The target was a bacterial HTH iclR-type domain-containing protein, with the sequence: MSNGCVTPDGRLSDRALMLLKLLKERGKLTDTDIAELTQRPLFQVRSSLRELTNAGFLKQDGNYYLLTEKAEEAILQT

The starting binder was a nanobody (VHH), numbered here sequentially along its chain: EVQLVESGGGLVQAGGSLRLFCAASGFTFRIRYMAWLRQAPGKRREWVATIKYDGETKYADSVKDRFTISRDNAKNTVSLQMNSLKPEDTAIYFCARLLPGEDPLDEEGYDYWGQGTQVTVSS

A model of the two together, with the target as the first chain:
């Protein structure tokens, strides 16, 4: 558990990028949808979603998570 | 427990039609890609059609314009309408669930399969 969603140099981890790409493909997903699709424990997914939301990559609409423009730009730079 | 149960197979004359159904349970159906594959005697399993979570479809060239895949998220079912059937369409047809990010053409990209339903097209 040494790395979160953002590396020490401010870049997104590979796992965080994969989560953003999943959301780009799907438009919006709940935390339980993401856990099921990624086969990750819900508590880990919620931790990742909280971190990415706080960092400005995600926004919420009810129970759904969506990409912000910041996340869209991050995906394009990869 | 994930379950996929196919039905609707049978014997039909060339030029005829059949509709296959797949009943899904044990998972969140609305978010998964689903597919139909088939296996003729002595041949490897081949991809027939895929339907994405949002209803977008893709078809193998051999069945394009004759087969239609559809889904009903309220009933957790996938259907395959097969028209203008040919003897070469004779096979066991399987409903399968695609792992996220996997290639529909890759047989190992599916994590659950039904038991299959036999379709036999006579000339």
């Amino acid at each position: 558990m040494s790395n979160g969603c953002v590396t020490p140099d401010g870049r997104l981890s590979d796992r965080a990028l994969m989560l953003l790409k999943l959301l780009k493909e799907r438009g919006k997903l709940t935390d339980t949808d993401i856990a099921e699709l990624t086969q990750r424990p819900l508590f880990q997914v919620r931790s990742s979603l909280r971190e990415l939301t706080n960092a400005g990559f995600l926004k919420q609409d009810g129970n759904y998570y969506l990409l912000t423009e910041k996340a869209e730009e991050a995906i394009l730079q990869t | 427990e994930v379950q996929l149960v196919e039905s609707g197979g049978g014997l039909v004359q060339a030029g005829g039609s059949l509709r296959l159904f797949c009943a899904a349970s044990g998972f969140t159906f609305r978010i998964r890609y689903m597919a139909w594959l088939r296996q003729a005697p002595g041949k490897r399993r081949e991809w027939v059609a895929t339907i994405k979570y949002d209803g977008e479809t893709k078809y193998a060239d051999s069945v394009k314009d004759r087969f239609t895949i559809s889904r009903d998220n309220a009933k957790n079912t996938v259907s395959l309408q097969m028209n203008s059937l040919k003897p070469e369409d004779t096979a066991i047809y399987f409903c399968a669930r695609l792992l996220p990010g996997e290639d529909p053409l890759d047989e190992e990209g599916y994590d659950y399969w039904g038991q299959g339903t036999q379709v036999t097209v006579s000339s």

All structures and outcomes below are computational predictions, and none has been tested by experiment.

The first design carried Y33W in the binder's CDR1 and ranked worse than the starting sequence, which remained the current lead. The binder's Tyr33 had made a hydrogen bond to the target's Glu25, and with tryptophan there the nanobody could not be placed reliably on the target. Tryptophan lacks the tyrosine hydroxyl and has a larger ring system, which may have been too bulky for this spot.

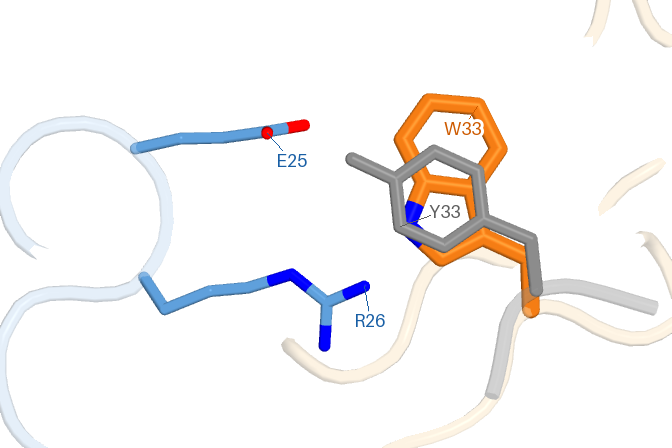
Y33W is shown near the target's Glu25 and Arg26, with the old side chain in gray, the new one in orange and target residues in blue. Each close-up shows one of several predicted models, with close polar atoms joined by dashes; the description keeps to bonds found in a majority of the models.

R32W, one position earlier in CDR1, ranked far better and became the current lead. The binder's Arg32 had only grazed the target's Glu36 and Leu37, both in a helix, whereas Trp32 lay against both and formed a hydrogen bond to Glu36. An indole plausibly suits this patch because its broad face can cover leucine and the aliphatic part of glutamate while its NH serves as a donor. The gain came despite the loss of a hydrogen bond from Tyr53, in CDR2, to the backbone of the target's Glu25.

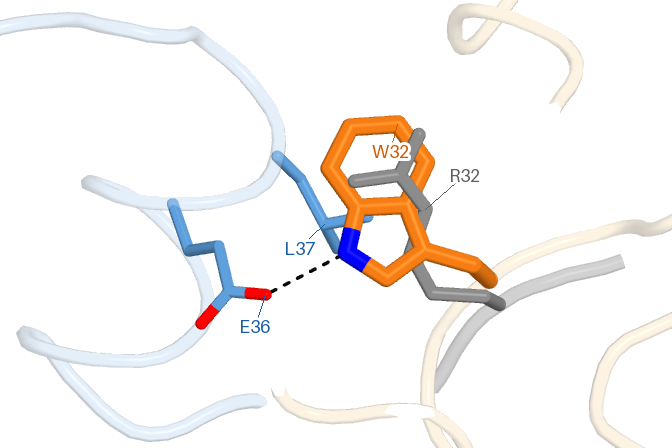
R32W is shown with the target's Glu36 and Leu37.

With Trp32 carried forward, D106S in CDR3 left the ranking about the same and was not kept. Neither aspartate nor serine made a lasting contact with the target, so this negative charge appeared to matter little to the interface.

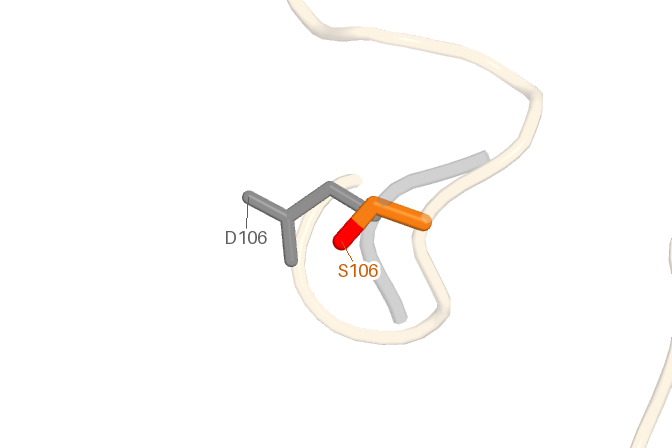
D106S is shown with no target residue close enough to be drawn.

The CDR1 edit W32S ranked far worse than the current lead. It removed the ring that had covered the target's Glu36 and Leu37, and the resulting complex was too uncertain to read contacts from. Serine can form hydrogen bonds, but it is probably too short to reach as tryptophan did, and it offers almost no nonpolar surface.

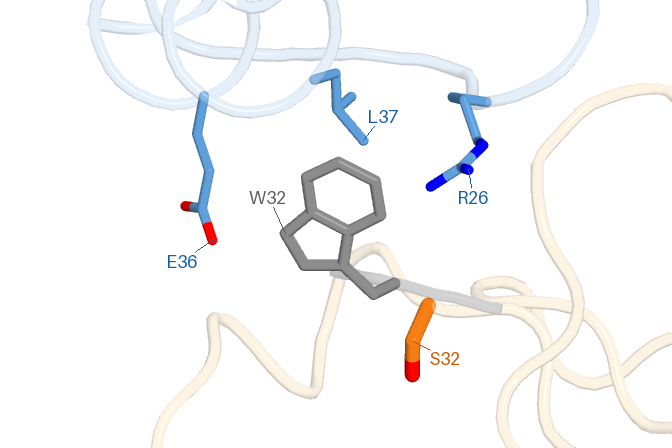
W32S is shown alongside the target's Arg26, Glu36 and Leu37.

W32Y put a different aromatic residue at the same position, and the design ranked far worse. Like Trp32, the binder's Tyr32 hydrogen-bonded to the target's Glu36 and rested against Glu36 and Leu37, so the contacts alone did not explain the drop. The larger indole may fit the surface more closely, or present its donor at a better angle.

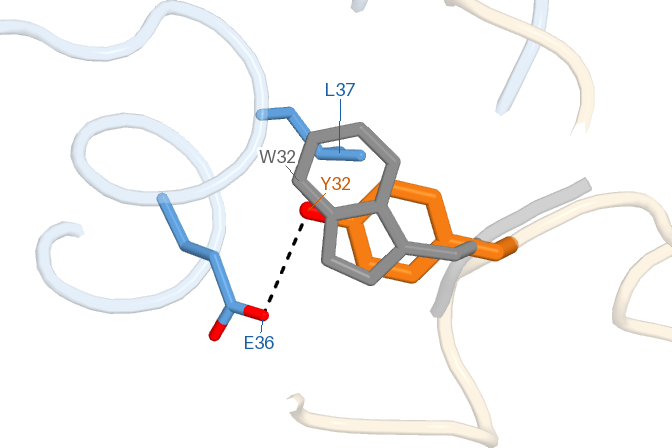
W32Y is shown next to the target's Glu36 and Leu37.

A design with T28Q, earlier in CDR1, ranked far worse than the current lead. The binder's Thr28 had engaged the target's Glu36 through both backbone and side-chain hydrogen bonds. Gln28 kept the backbone bond and lay against Glu36, but the side-chain bond was gone. Threonine holds its hydroxyl close to the main chain, which probably let both groups meet the same glutamate in a way that the longer glutamine could not.

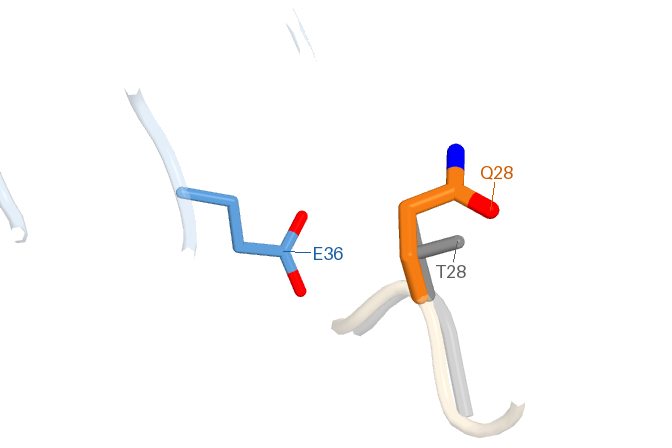
T28Q is shown with the target's Glu36.

In CDR3, D111L ranked worse and was set aside. In the current lead, the binder's Asp111 had made a hydrogen bond to Gln39 in a loop of the target, while the nonpolar leucine found no steady partner. Elsewhere, the binder's Pro100 gained contact with the target's Leu22, and the binder's Arg30 lost its salt bridge to the target's Asp33. The polar losses may have outweighed the added packing, although their separate effects could not be told apart.

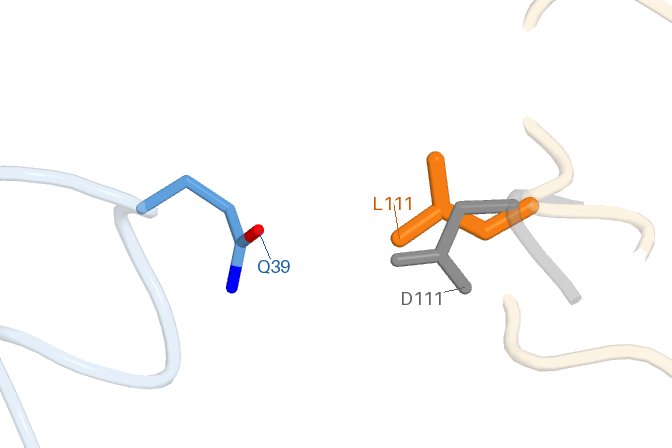
D111L is shown near the target's Gln39.

R30K in CDR1 ranked about level with the current lead, so arginine stayed. The binder's Arg30 had formed a salt bridge with the target's Asp33, whereas Lys30 held no persistent contact. That particular bridge therefore seemed dispensable, at least while the position retained a long, positively charged side chain.

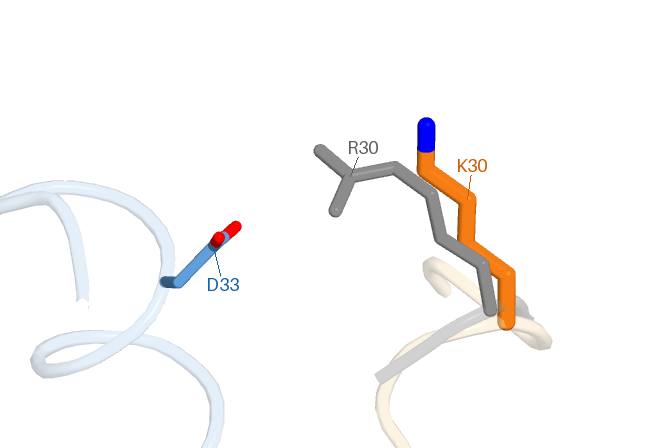
R30K is shown with the target's Asp33.

With T28E, the design ranked far worse. The binder's Thr28 had hydrogen-bonded to the target's Glu36, and the glutamate variant gave no dependable arrangement of the two proteins. The edit replaced a hydroxyl donor with a negative charge beside an acidic target residue, so repulsion probably added to the loss of the side-chain bond.

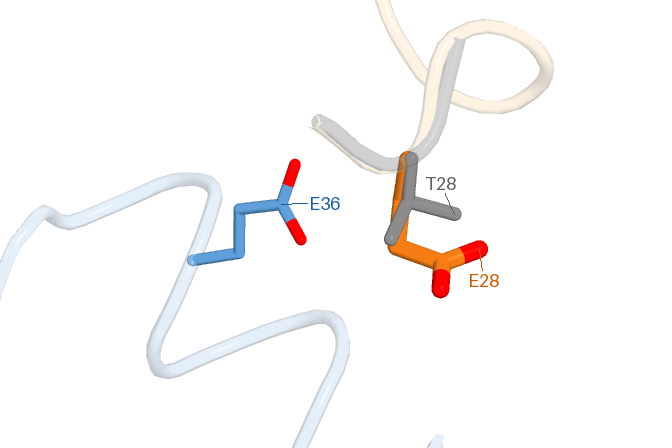
T28E is laid onto the earlier design's pose, next to the target's Glu36.

I31F, in the middle of CDR1, also ranked far worse. The binder's Ile31 had nestled against the target's Asp33, Glu36 and Leu37 while making a backbone hydrogen bond to the target's Arg26. With phenylalanine, the position of the nanobody became uncertain. Both side chains are hydrophobic, which suggested that shape mattered here and that a rigid ring fitted poorly where the compact, branched isoleucine had sat.

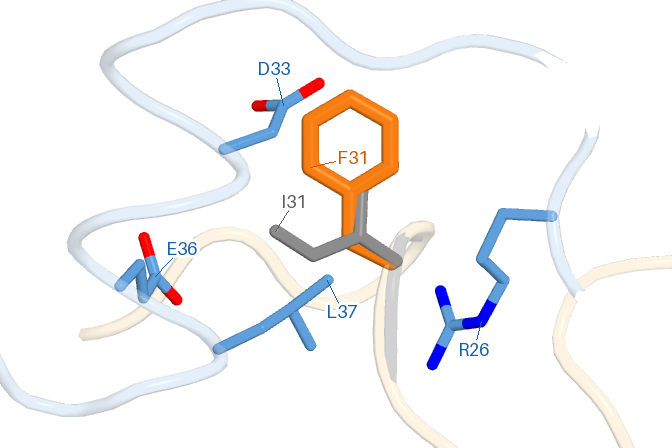
I31F is overlaid on the earlier design's pose, among the target's Arg26, Asp33, Glu36 and Leu37.

The design carrying W32H ranked far worse than the current lead. The binder's His32 preserved the hydrogen bond to the target's Glu36 and the contact with Leu37, but no longer lay against Glu36 as tryptophan had. A ring with a hydrogen-bonding nitrogen was thus not enough, perhaps because imidazole is smaller and more polar than indole.

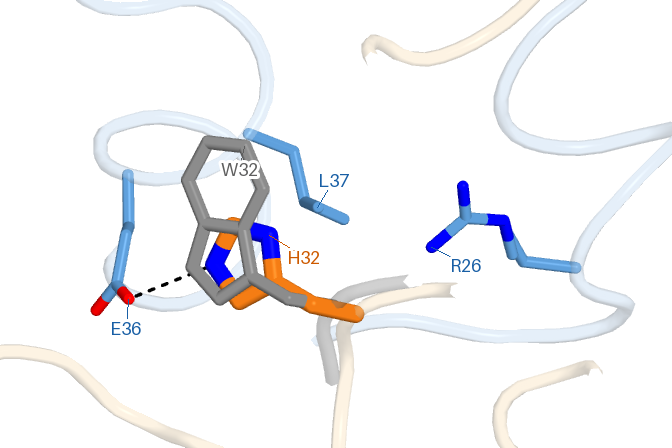
W32H is shown with the target's Arg26, Glu36 and Leu37.

R97Y, at the base of CDR3, ranked far worse. The binder's Arg97 had only brushed the target's Gln39, yet the tyrosine variant yielded no trustworthy model of the complex. So slight a contact did not account for the result. Arginine may instead have supported the conformation of the binder's loops, or tyrosine may have crowded them.

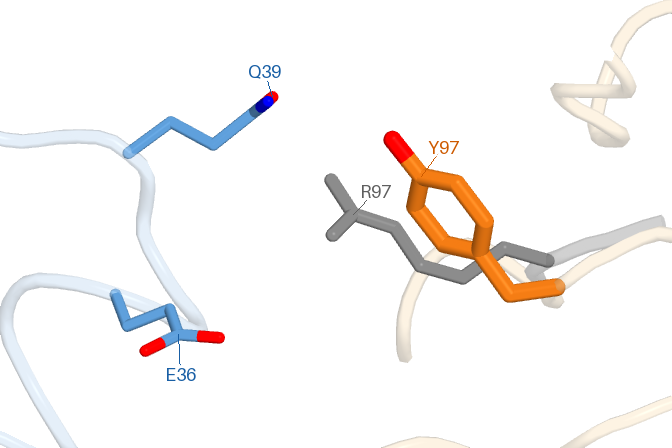
R97Y is placed on the earlier design's pose, with the target's Glu36 and Gln39.

Back in CDR1, W32V produced a design that ranked far worse. Where Trp32 had spread over the target's Glu36 and Leu37, valine left the binding arrangement unresolved. Valine is hydrophobic but short, and its side chain has no donor, so it could probably replace neither the coverage nor the hydrogen bond of the indole.

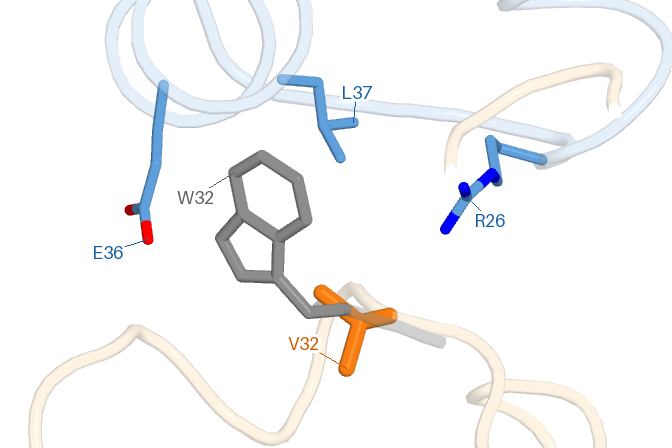
W32V is shown beside the target's Arg26, Glu36 and Leu37.

The edit R30N ranked far worse than the current lead. It removed the arginine that had paired with the target's Asp33, and no reliable complex emerged. Since lysine had given up the same salt bridge at little cost, that loss alone was an unlikely cause. Asparagine is both shorter and neutral, so length or a general positive charge near the target's acidic Asp33 and Glu36 may have been what counted.

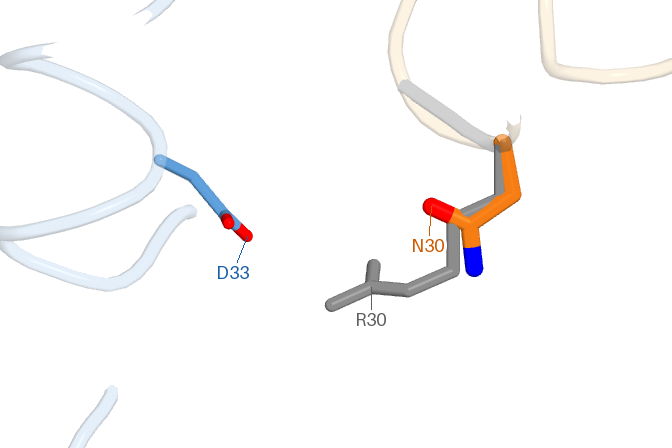
R30N is laid onto the earlier design's pose, near the target's Asp33.

I31E ranked far worse as well. The binder's Ile31 had sat against the target's Asp33, Glu36 and Leu37, but the glutamate variant could not be positioned with any certainty. A carboxylate in that spot would lie between acidic side chains and next to a leucine, where it would probably be both repelled and poorly solvated.

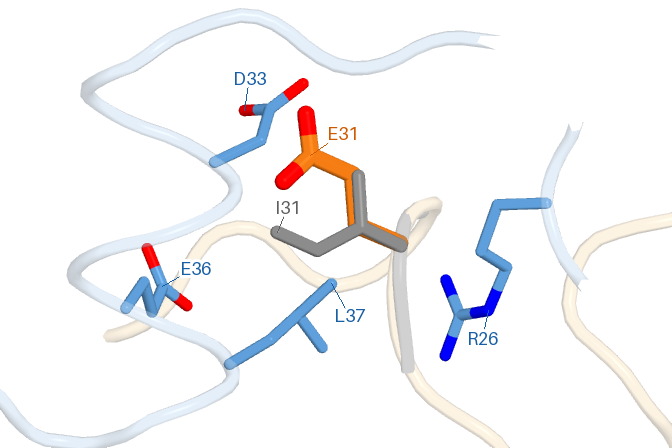
I31E is superimposed on the earlier design's pose, with the target's Arg26, Asp33, Glu36 and Leu37.

At the neighboring position, W32E ranked far worse than the current lead. The hydrogen bond and packing of the binder's Trp32 gave way to a complex too poorly defined to interpret. Glutamate has no broad nonpolar face for the target's Leu37 and would be expected to repel the target's Glu36.

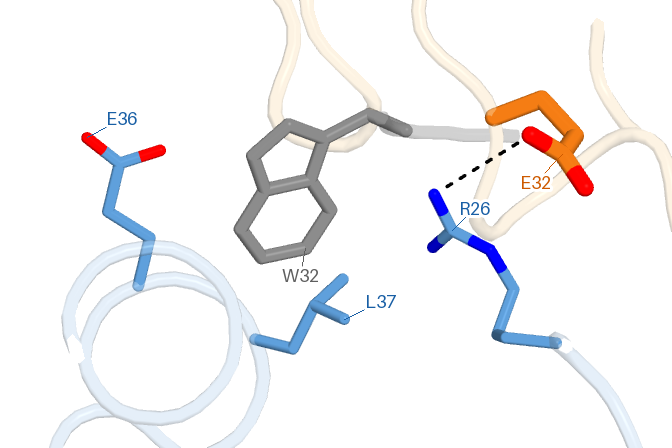
W32E is shown near the target's Arg26, Glu36 and Leu37.

The I31R design ranked far worse. The binder's Arg31 kept the backbone hydrogen bond to the target's Arg26 and the packing against Asp33 and Leu37. It also reached the target's Leu29 and formed a salt bridge with Asp33, but lost contact with Glu36. Meanwhile the binder's Arg30 lost its own bridge to Asp33, the binder's Tyr53 regained its bond to the target's Glu25 backbone, and the binder's Pro100 met the target's Leu22. The added contacts did not bring a better rank, perhaps because a long, flexible arginine could not reproduce the snug fit of isoleucine.

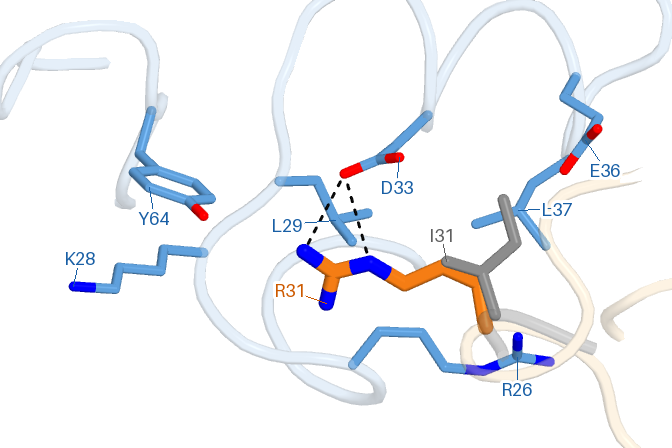
I31R is shown with nearby target residues, including Arg26, Leu29, Asp33, Glu36 and Leu37.

Y33S in CDR1 ranked better and became the current lead. The binder's Tyr33 had hydrogen-bonded to the target's Glu25, while Ser33 made no stable contact, so no new interaction at this position explained the gain. Given that the larger tryptophan had ranked worse in the starting design, a small side chain may have relieved crowding and let the loop settle more comfortably.

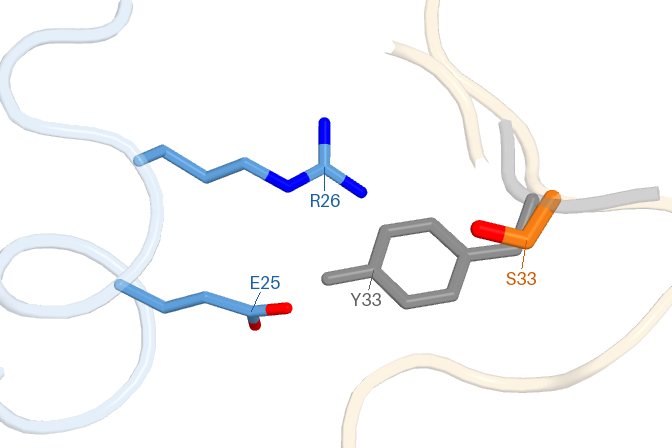
Y33S is shown with the target's Glu25 and Arg26.

The best design overall was R32W/Y33S, which ranked far better than the start and had a confidently predicted interface. Its sequence was: EVQLVESGGGLVQAGGSLRLFCAASGFTFRIWSMAWLRQAPGKRREWVATIKYDGETKYADSVKDRFTISRDNAKNTVSLQMNSLKPEDTAIYFCARLLPGEDPLDEEGYDYWGQGTQVTVSS

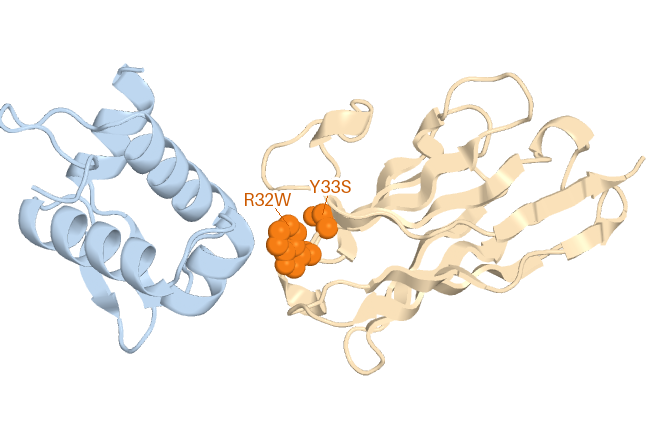
The whole final complex is shown with the target in pale blue, the binder in pale orange and the side chains that differ from the start as orange spheres.

Taken together, the predictions favored a binder whose CDR1 covered the helical patch formed by the target's Asp33, Glu36 and Leu37. On the binder, that meant the short hydroxyl side chain of Thr28 for hydrogen bonding, a long positive residue at position 30 (arginine or lysine), the compact hydrophobic Ile31, and Trp32, which no tested substitute approached. Position 33 did best with a small serine, even without a contact. Around this core, the binder's Tyr53 rested on the target's Arg26 and its Pro100 on the target's Leu22 and Leu37, though neither was varied. In CDR3, Arg97 and Asp111 were better left alone on the evidence of one edit each, while Asp106 tolerated serine.

The predictions disfavored acidic residues at binder positions 28, 31 and 32, longer side chains at 28, bulkier ones at 31 and 33, a short neutral residue at 30, and anything smaller than tryptophan among those tried at 32. Close fit against the helix appeared to count for more than extra hydrogen bonds or salt bridges.